# A minibinder for an archaeal DUF7718 protein

The target is a DUF7718 domain-containing protein from a Euryarchaeota archaeon, and the sequence shown may be just one domain of it. The site lies along an N-terminal β-strand and the surface beside it. All structures and binding outcomes here are computed, not measured.

Target sequence: MEEAERQTVWLRKTERVDSLRIIRDGRVRFYSYTYRVKDRGRWKPVVRWDNYDSQPHVDKYDENGGLIEQRPAMAKELKEVVHLATIFRRNLMAMDLAEL

Starting binder, 86 residues: VVDLIYLLADLILEYFEKNSPDDDVYFVVRTRVIGTDDGDDDDEDDGNYKLVIVFYDDDDEFEIVFENITEDQLEKLIERLREELE

A model of the two together, with the target as the first chain:
Amino acid sequence: MEEAERQTVWLRKTERVDSLRIIRDGRVRFYSYTYRVKDRGRWKPVVRWDNYDSQPHVDKYDENGGLIEQRPAMAKELKEVVHLATIFRRNLMAMDLAEL
Amino acid sequence: VVDLIYLLADLILEYFEKNSPDDDVYFVVRTRVIGTDDGDDDDEDDGNYKLVIVFYDDDDEFEIVFENITEDQLEKLIERLREELE
């Protein structure tokens, strides 16, 4: 049986983390945690942590939603991503992905 | 149903904006689509939805849970929140 779990954590009126987890056989098979900022009325991705290619990685996006950088990263949980977003806020855009 | 959940979240954000001058809000909307057989229920709302809204206030946590939320219930919540925003 496959289940889809979505969660959205609003940190500020202009900052949120979107979570998708696909649970199969009682295990999280896929996850995606996306830090988004609201810019000119639209929510834009900034940094995403996911494991869709079987290896955990972190992605950085430009102002147009284009992928500009991707690195392998440690697997993360939603609480860790929320913690990072809380501490660094919009500064996540400027951080070196190696620090994430 | 998902569209209505996001509309509800937008109204909650508007409420915080009007009633909290600080930019910090913290709440979670969680939905879970419980897996179903691929039979006749493929064309309905995607199975059962559990909606959880959690508000955080310093050390306190306030949780609202709907075990099987319907579109009508969502519309009523949205209407009520719009009344509060007036």
């Amino acid at each position: 049986m496959e289940e889809a779990e979505r969660q959205t954590v609003w940190l500020r009126k202009t900052e949120r983390v979107d979570s998708l987890r696909i649970i199969r056989d009682g295990r999280v098979r896929f996850y995606s945690y996306t830090y988004r900022v609201k810019d000119r009325g639209r929510w834009k991705p900034v940094v995403r942590w996911d494991n869709y290619d079987s290896q955990p990685h972190v992605d950085k996006y430009d102002e147009n939603g284009g992928l500009i950088e991707q690195r392998p990263a440690m697997a993360k949980e939603l609480k860790e991503v929320v913690h990072l977003a809380t501490i660094f806020r919009r500064n996540l855009m400027a951080m070196d992905l190696a620090e994430l | 149903v998902v569209d209505l959940i996001y509309l509800l979240a937008d109204l909650i954000l508007e409420y915080f904006e009007k009633n909290s001058p600080d930019d910090d809000v913290y709440f979670v909307v969680r939905t879970r689509v419980i897996g179903t057989d691929d039979g006749d229920d493929d064309d309905e709302d995607d199975g059962n939805y559990k909606l959880v809204i959690v508000f955080y206030d310093d050390d306190d946590e306030f949780e609202i849970v709907f075990e099987n939320i319907t579109e009508d219930q969502l519309e009523k919540l949205i209407e009520r929140l719009r009344e509060e925003l007036e």

At the start, the binder's first strand pairs with the target strand from A4 to W10. Its first helix also contacts target W10, and the connecting loop reaches target R12 and K13. Substitutions are always in the binder, and each step is made on, and compared with, the best design so far.

## Step 1

Y6→W/A9→P/V29→I/R30→H gives a poorer predicted binder and is dropped. No reliable complex emerges. Originally, A9 and V29 lie against target W10, and R30 hydrogen-bonds to target Q7. Proline may disrupt the helix, although the substitutions cannot be judged separately.

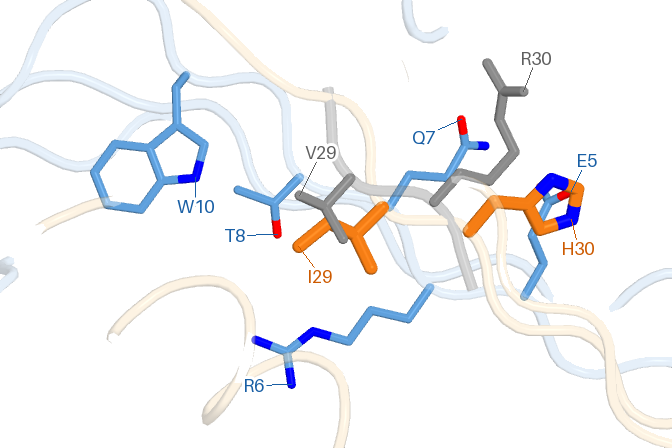
V29→I and R30→H near target Q7, T8 and W10, with old side chains gray, new ones orange and target residues blue. Here and below, any dashes link polar atoms that lie close in one sampled model; some don't hold up in repeat predictions, and the text doesn't count them.

## Step 2

F16→S/S20→H/Y26→F/G35→W is predicted to bind worse, so the starting design stays. In the loop, Y26 had rested on target V9 and L11, and S20 had made a backbone hydrogen bond to target K13. The variant's placement is too uncertain to show what goes wrong.

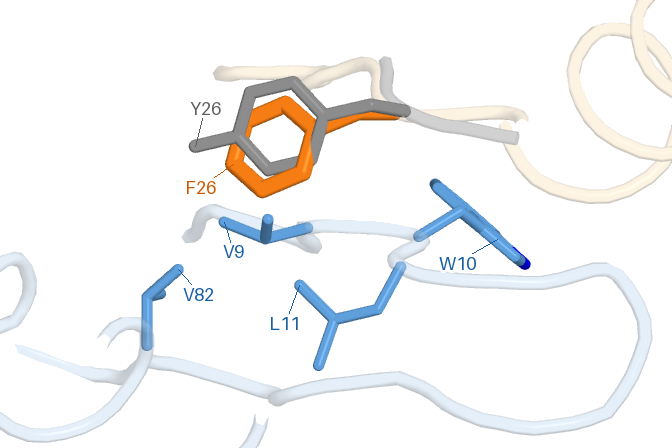
Y26→F beside target V9, W10 and L11.

## Step 3

With A9→Q/F27→Y/T31→I/G35→Q, predicted affinity is much higher, and this becomes the best design so far. Q9 trades alanine's contact with target W10 for a hydrogen bond to the target's A4 backbone and contact with R6. Q35 extends the strand pairing to target E2, while Y27 and I31 preserve their predecessors' backbone bonds.

Elsewhere, binder D10 gains a salt bridge with target R6, and E17 a hydrogen bond to target W43. Binder V25 loses its backbone bond to L11, and R32 its salt bridge with E5. Longer pairing and a better-anchored helix plausibly outweigh these losses, but the credit belongs to the set.

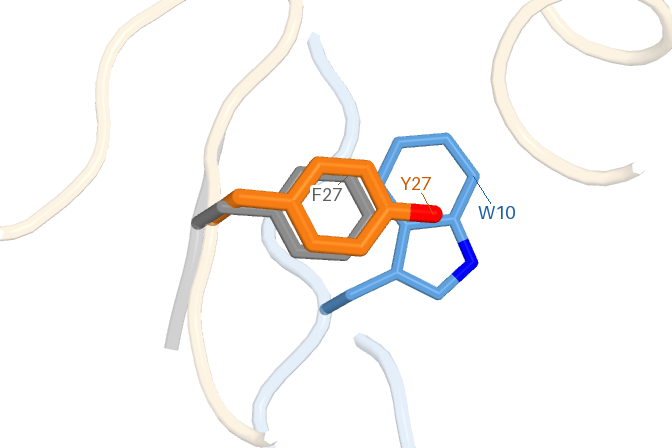
F27→Y beside target W10.

## Step 4

E17→N/I31→A is predicted to be strongly deleterious and is discarded. No dependable binding mode remains. On the helix, E17 had touched target W10, hydrogen-bonded to W43 and paired with K38. Shorter, neutral asparagine may fall short of these partners, while alanine may weaken the strand that pairs with target R6.

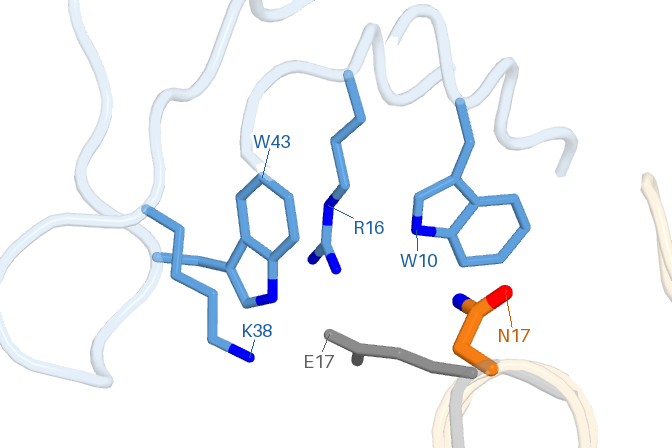
E17→N, laid onto the earlier pose, with target W10, R16, K38 and W43.

## Step 5

For Y26→L/V28→A the predicted effect is negative, and neither is kept. L26 still meets target V9 and L11, as tyrosine did. A28 retains valine's contact with V9 but loses Q7, which hydrogen-bonds to binder Y56. The smaller side chains may cover the target strand less fully.

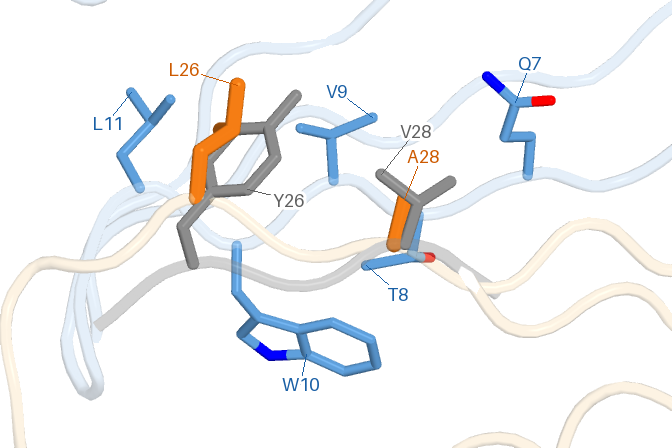
Y26→L and V28→A along target Q7 to L11.

## Step 6

D3→P/Q9→M/S20→L/V28→S is predicted to be neutral and is not adopted. S28 adds hydrogen bonds to target Q7 and the T8 backbone, and L20 reaches W10. However, M9 cannot make glutamine's side-chain hydrogen bond to target A4, and binder R32 leaves E3. Position 3 stays out of steady contact. Gains and losses may cancel.

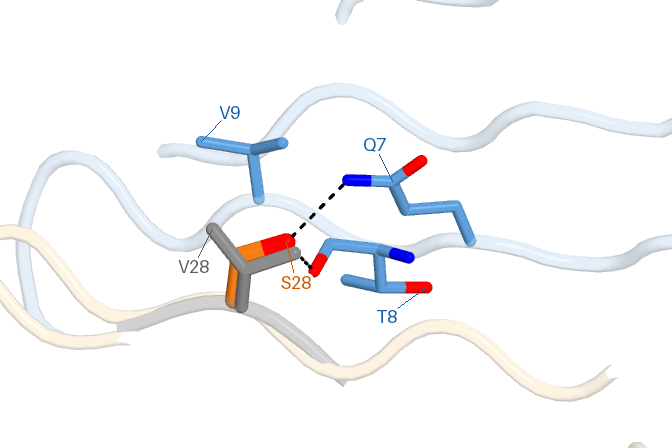
V28→S with target Q7, T8 and V9.

## Step 7

V25→D/R30→L/F55→V/I64→F yields a far poorer predicted binder and is rejected. Its position on the target is unresolved. Leucine cannot reproduce R30's hydrogen bond to target Q7. F55 and I64, on the second and third strands, had no steady target contact, so any harm there may act through the binder's fold.

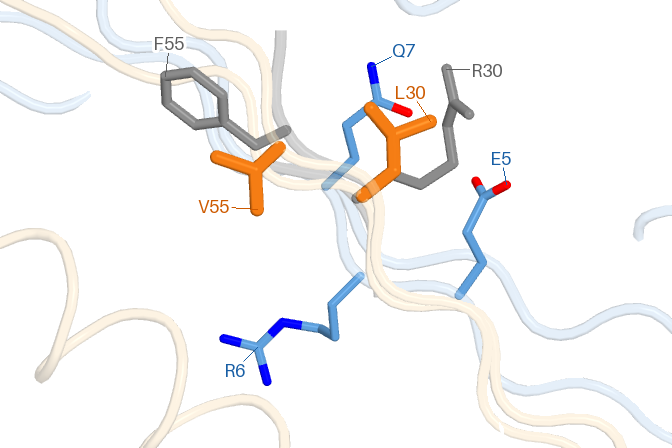
R30→L and F55→V, laid onto the earlier pose, with target E5, R6 and Q7.

## Step 8

After D10→K/L13→I/V28→A/I31→A, predicted affinity is much lower, and the set is dropped. No credible complex forms. Lysine replaces the helix's salt bridge to target R6 with a like charge, a plausible source of repulsion. L13, which lay against target R6 and W10, also changes shape, and both strand residues shrink.

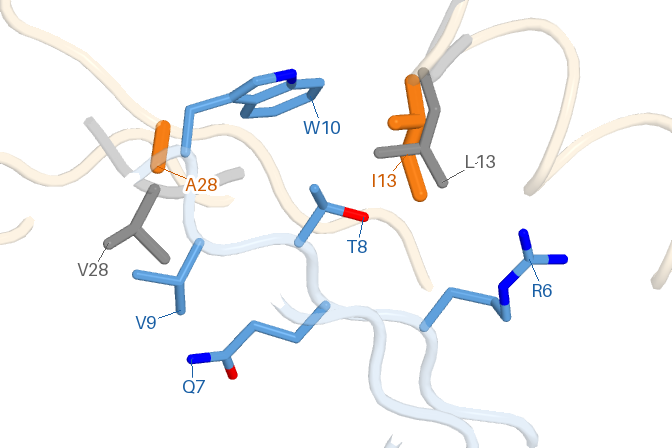
V28→A and L13→I, laid onto the earlier pose, with target R6 to W10.

## Step 9

Y26→F/R32→K is predicted to bind much worse and is not retained. The binder cannot be placed reliably. R32 had lain across target E3 and E5, forming a salt bridge with E3. Lysine keeps the charge but lacks arginine's broad guanidinium group, which may matter here. Losing the loop tyrosine's hydroxyl could also contribute.

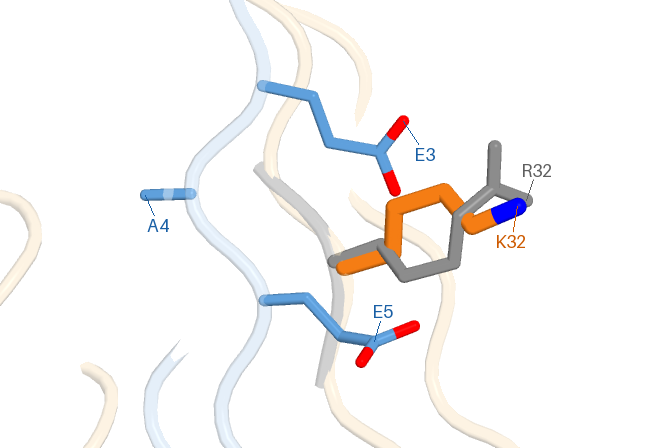
R32→K, laid onto the earlier pose, with target E3, A4 and E5.

## Step 10

The predicted effect of Y6→F/R30→Q/I31→F/V33→I is strongly negative, so the best design so far stands. No clear binding mode survives. Glutamine removes R30's positive charge beside target E5. I31 and V33 had bonded to target R6 and A4 through their backbones, so those contacts do not explain why larger side chains would hurt.

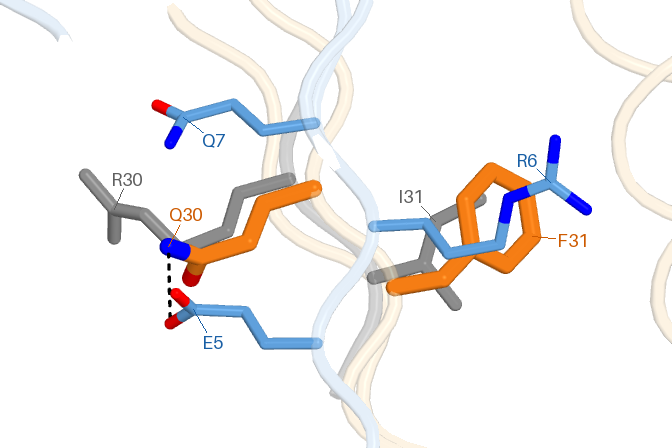
R30→Q and I31→F near target E5, R6 and Q7.

## Step 11

Y6→W/E17→Q/R32→H/Q35→R is a much poorer predicted binder and is set aside. The modelled complex is unreliable. Glutamine removes the charge that E17 offered target K38, and histidine is shorter and usually neutral where R32 met target E3. Losing both salt bridges is a plausible cause.

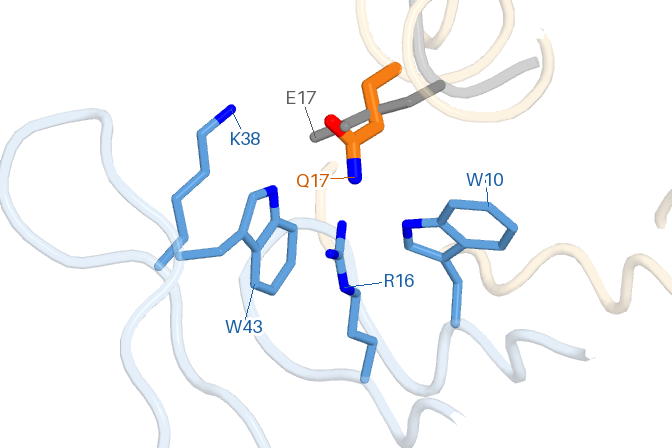
E17→Q, laid onto the earlier pose, with target W10, R16, K38 and W43.

## Step 12

D22→E/R30→Y is predicted to be highly deleterious and is discarded. Again the binder finds no definite placement. Loop residue D22 only grazed target K13, whereas R30 engaged E5 and Q7. Replacing that flexible, charged side chain with a ring is the likelier culprit.

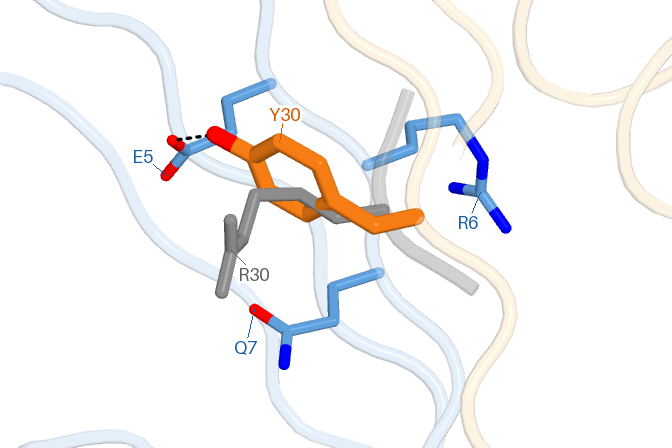
R30→Y near target E5, R6 and Q7.

## Step 13

With D24→I/V29→Y, predicted affinity falls sharply, and neither is kept. No trustworthy complex results. V29 had paired with target T8 and nestled against W10, where tyrosine may be too bulky. Isoleucine also removes a negative charge from the loop near target R12 and K13.

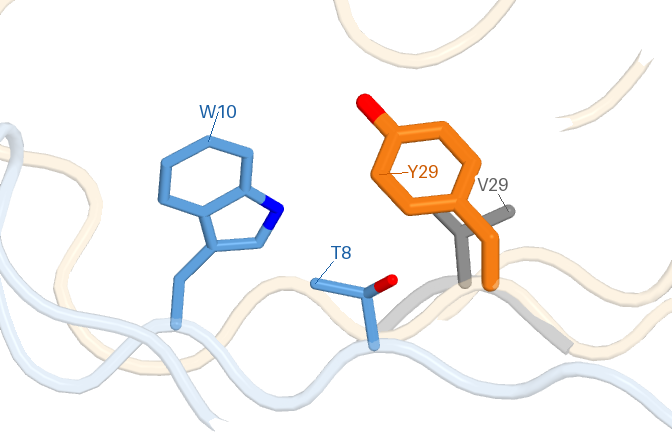
V29→Y with target T8 and W10.

## Step 14

L13→Y/E17→P/V28→T/Y56→R is predicted to bind worse and is not adopted. The binder shifts. Y13 gives up target R6 and W10 for a backbone hydrogen bond with R16, P17 retains only W10, T28 loses V9, and R56 makes no steady contact. Binder Q9 and D10 lose their links to target A4 and R6. New contacts from binder I5 and L8 apparently do not compensate.

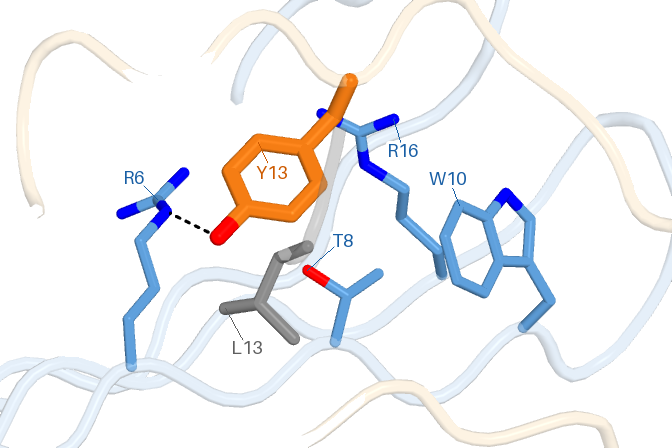
L13→Y, with the old binder laid onto the new pose, near target R6, T8, W10 and R16.

## Step 15

E17→Y/D24→Q/R32→Y/V33→F has a strongly negative predicted effect and is dropped. The binding geometry is left uncertain. Tyrosines cannot replace the salt bridges from E17 to target K38 and from R32 to target E3, and the added rings may crowd the interface.

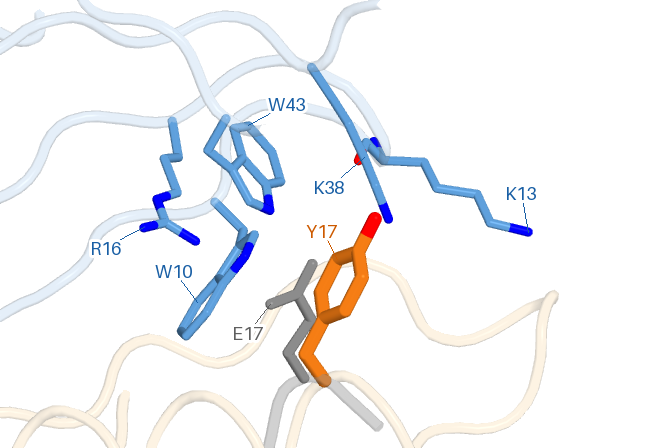
E17→Y, laid onto the earlier pose, with target W10, K13, R16, K38 and W43.

## Step 16

Y26→P/V28→S is predicted to be beneficial and becomes the best design so far. S28 keeps valine's contact with target V9 and hydrogen-bonds to Q7 and the T8 backbone, as in step 6, this time with Q9 retained. P26 gives up tyrosine's packing and only brushes target W10 and L11, but may stiffen the loop entering the strand. Neither substitution is tested alone.

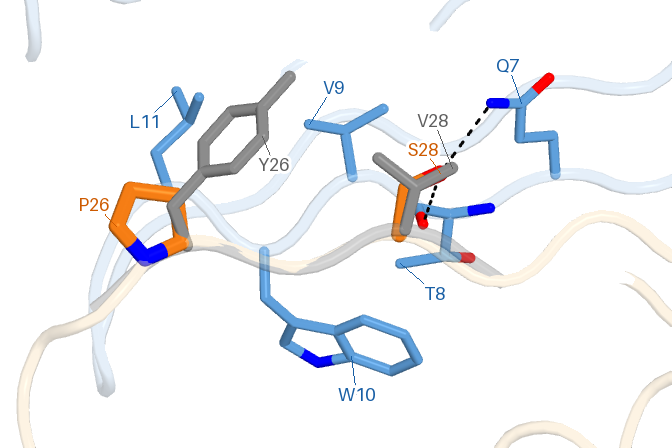
V28→S and Y26→P along target Q7 to L11.

## Step 17

D24→N/R30→V/I31→V/R32→Y is predicted to bind far worse and is rejected. No convincing complex remains. D24 had touched target R12 and hydrogen-bonded to the K13 backbone, while the arginines had covered target E3, E5 and Q7. Neutralizing all three probably weakens charge complementarity.

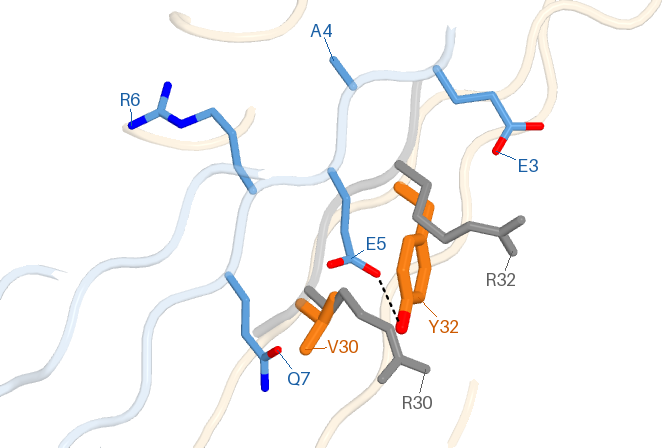
R30→V and R32→Y along target E3 to Q7.

## Step 18

Predicted affinity is much lower with Y6→F/R30→L, and the pair is not kept. L30 still lies against target E5 and Q7, but without a positive charge. On the helix, F6 moves from target I22 to R6 and L20. Binder Q9 loses its bond to A4, L13 moves from R6 to T8, and E17 leaves W10. Either substitution could underlie this rearrangement.

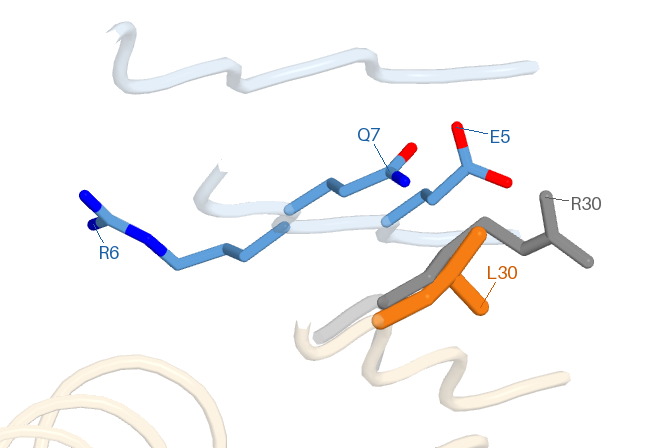
R30→L with target E5, R6 and Q7.

## Step 19

D24→Q/Y27→M/R32→K/V33→L produces a much poorer predicted binder and is discarded. Q24 loses its hold on target R12 and K13, M27 no longer packs against W10, and K32 touches E5 but loses the E3 salt bridge. L33 preserves pairing with A4. Although binder I5 and Y6 gain contacts, Q9 and D10 lose their polar links to A4 and R6, suggesting a loosened helix.

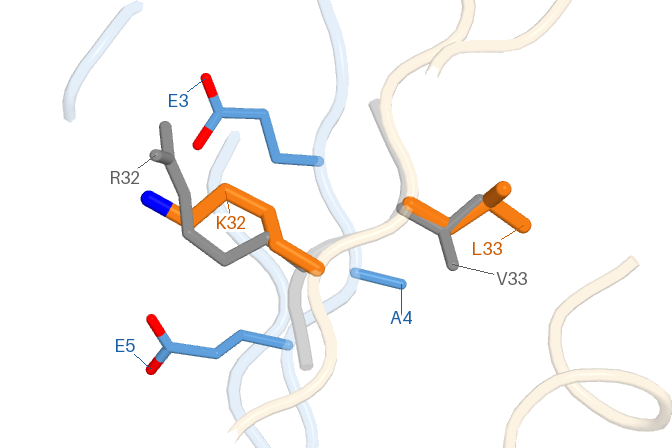
R32→K and V33→L with target E3, A4 and E5.

## The resulting design

The best design overall comes from step 16 and carries A9→Q/Y26→P/F27→Y/V28→S/T31→I/G35→Q. It is predicted to bind far better than the start, with a confidently modelled interface.

Final binder: VVDLIYLLQDLILEYFEKNSPDDDVPYSVRIRVIQTDDGDDDDEDDGNYKLVIVFYDDDDEFEIVFENITEDQLEKLIERLREELE

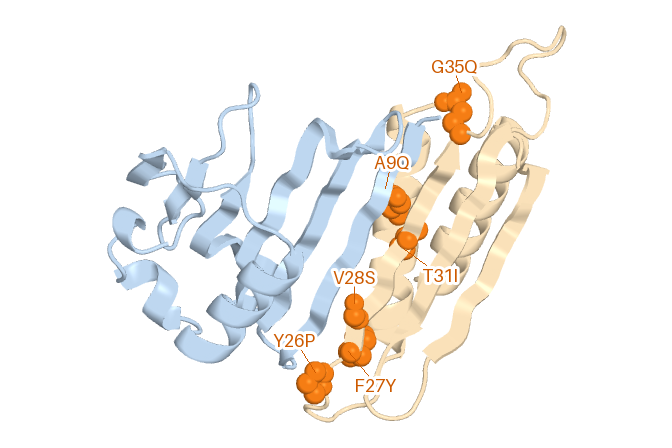
The final complex, with the target pale blue, the binder pale orange and side chains that differ from the start as orange spheres.

## What this target wants

The predictions favor a binder strand whose Y27, V29, I31, V33 and Q35 pair with the backbones of target W10, T8, R6, A4 and E2. Along it, they favor an aromatic residue at 27 and compact valine at 29 against W10, serine at 28 for Q7 and T8, and arginines at 30 and 32 beside acidic E5 and E3. In the preceding loop, proline at 26 accompanies the serine, and aspartate at 24 suits target R12 and K13.

On the helix, the favored pattern is glutamine at 9 for the target's A4 backbone, aspartate at 10 for R6, and leucine at 13 against R6 and W10. Glutamate at 17 hydrogen-bonds to target W43 and pairs with a basic neighbor, R16 in the final model.

The predictions argue against removing or reversing these charges, putting lysine at 32, placing proline within the helix, or adding rings at positions 29 to 33. Because substitutions always come in groups, these preferences for individual positions remain inferences.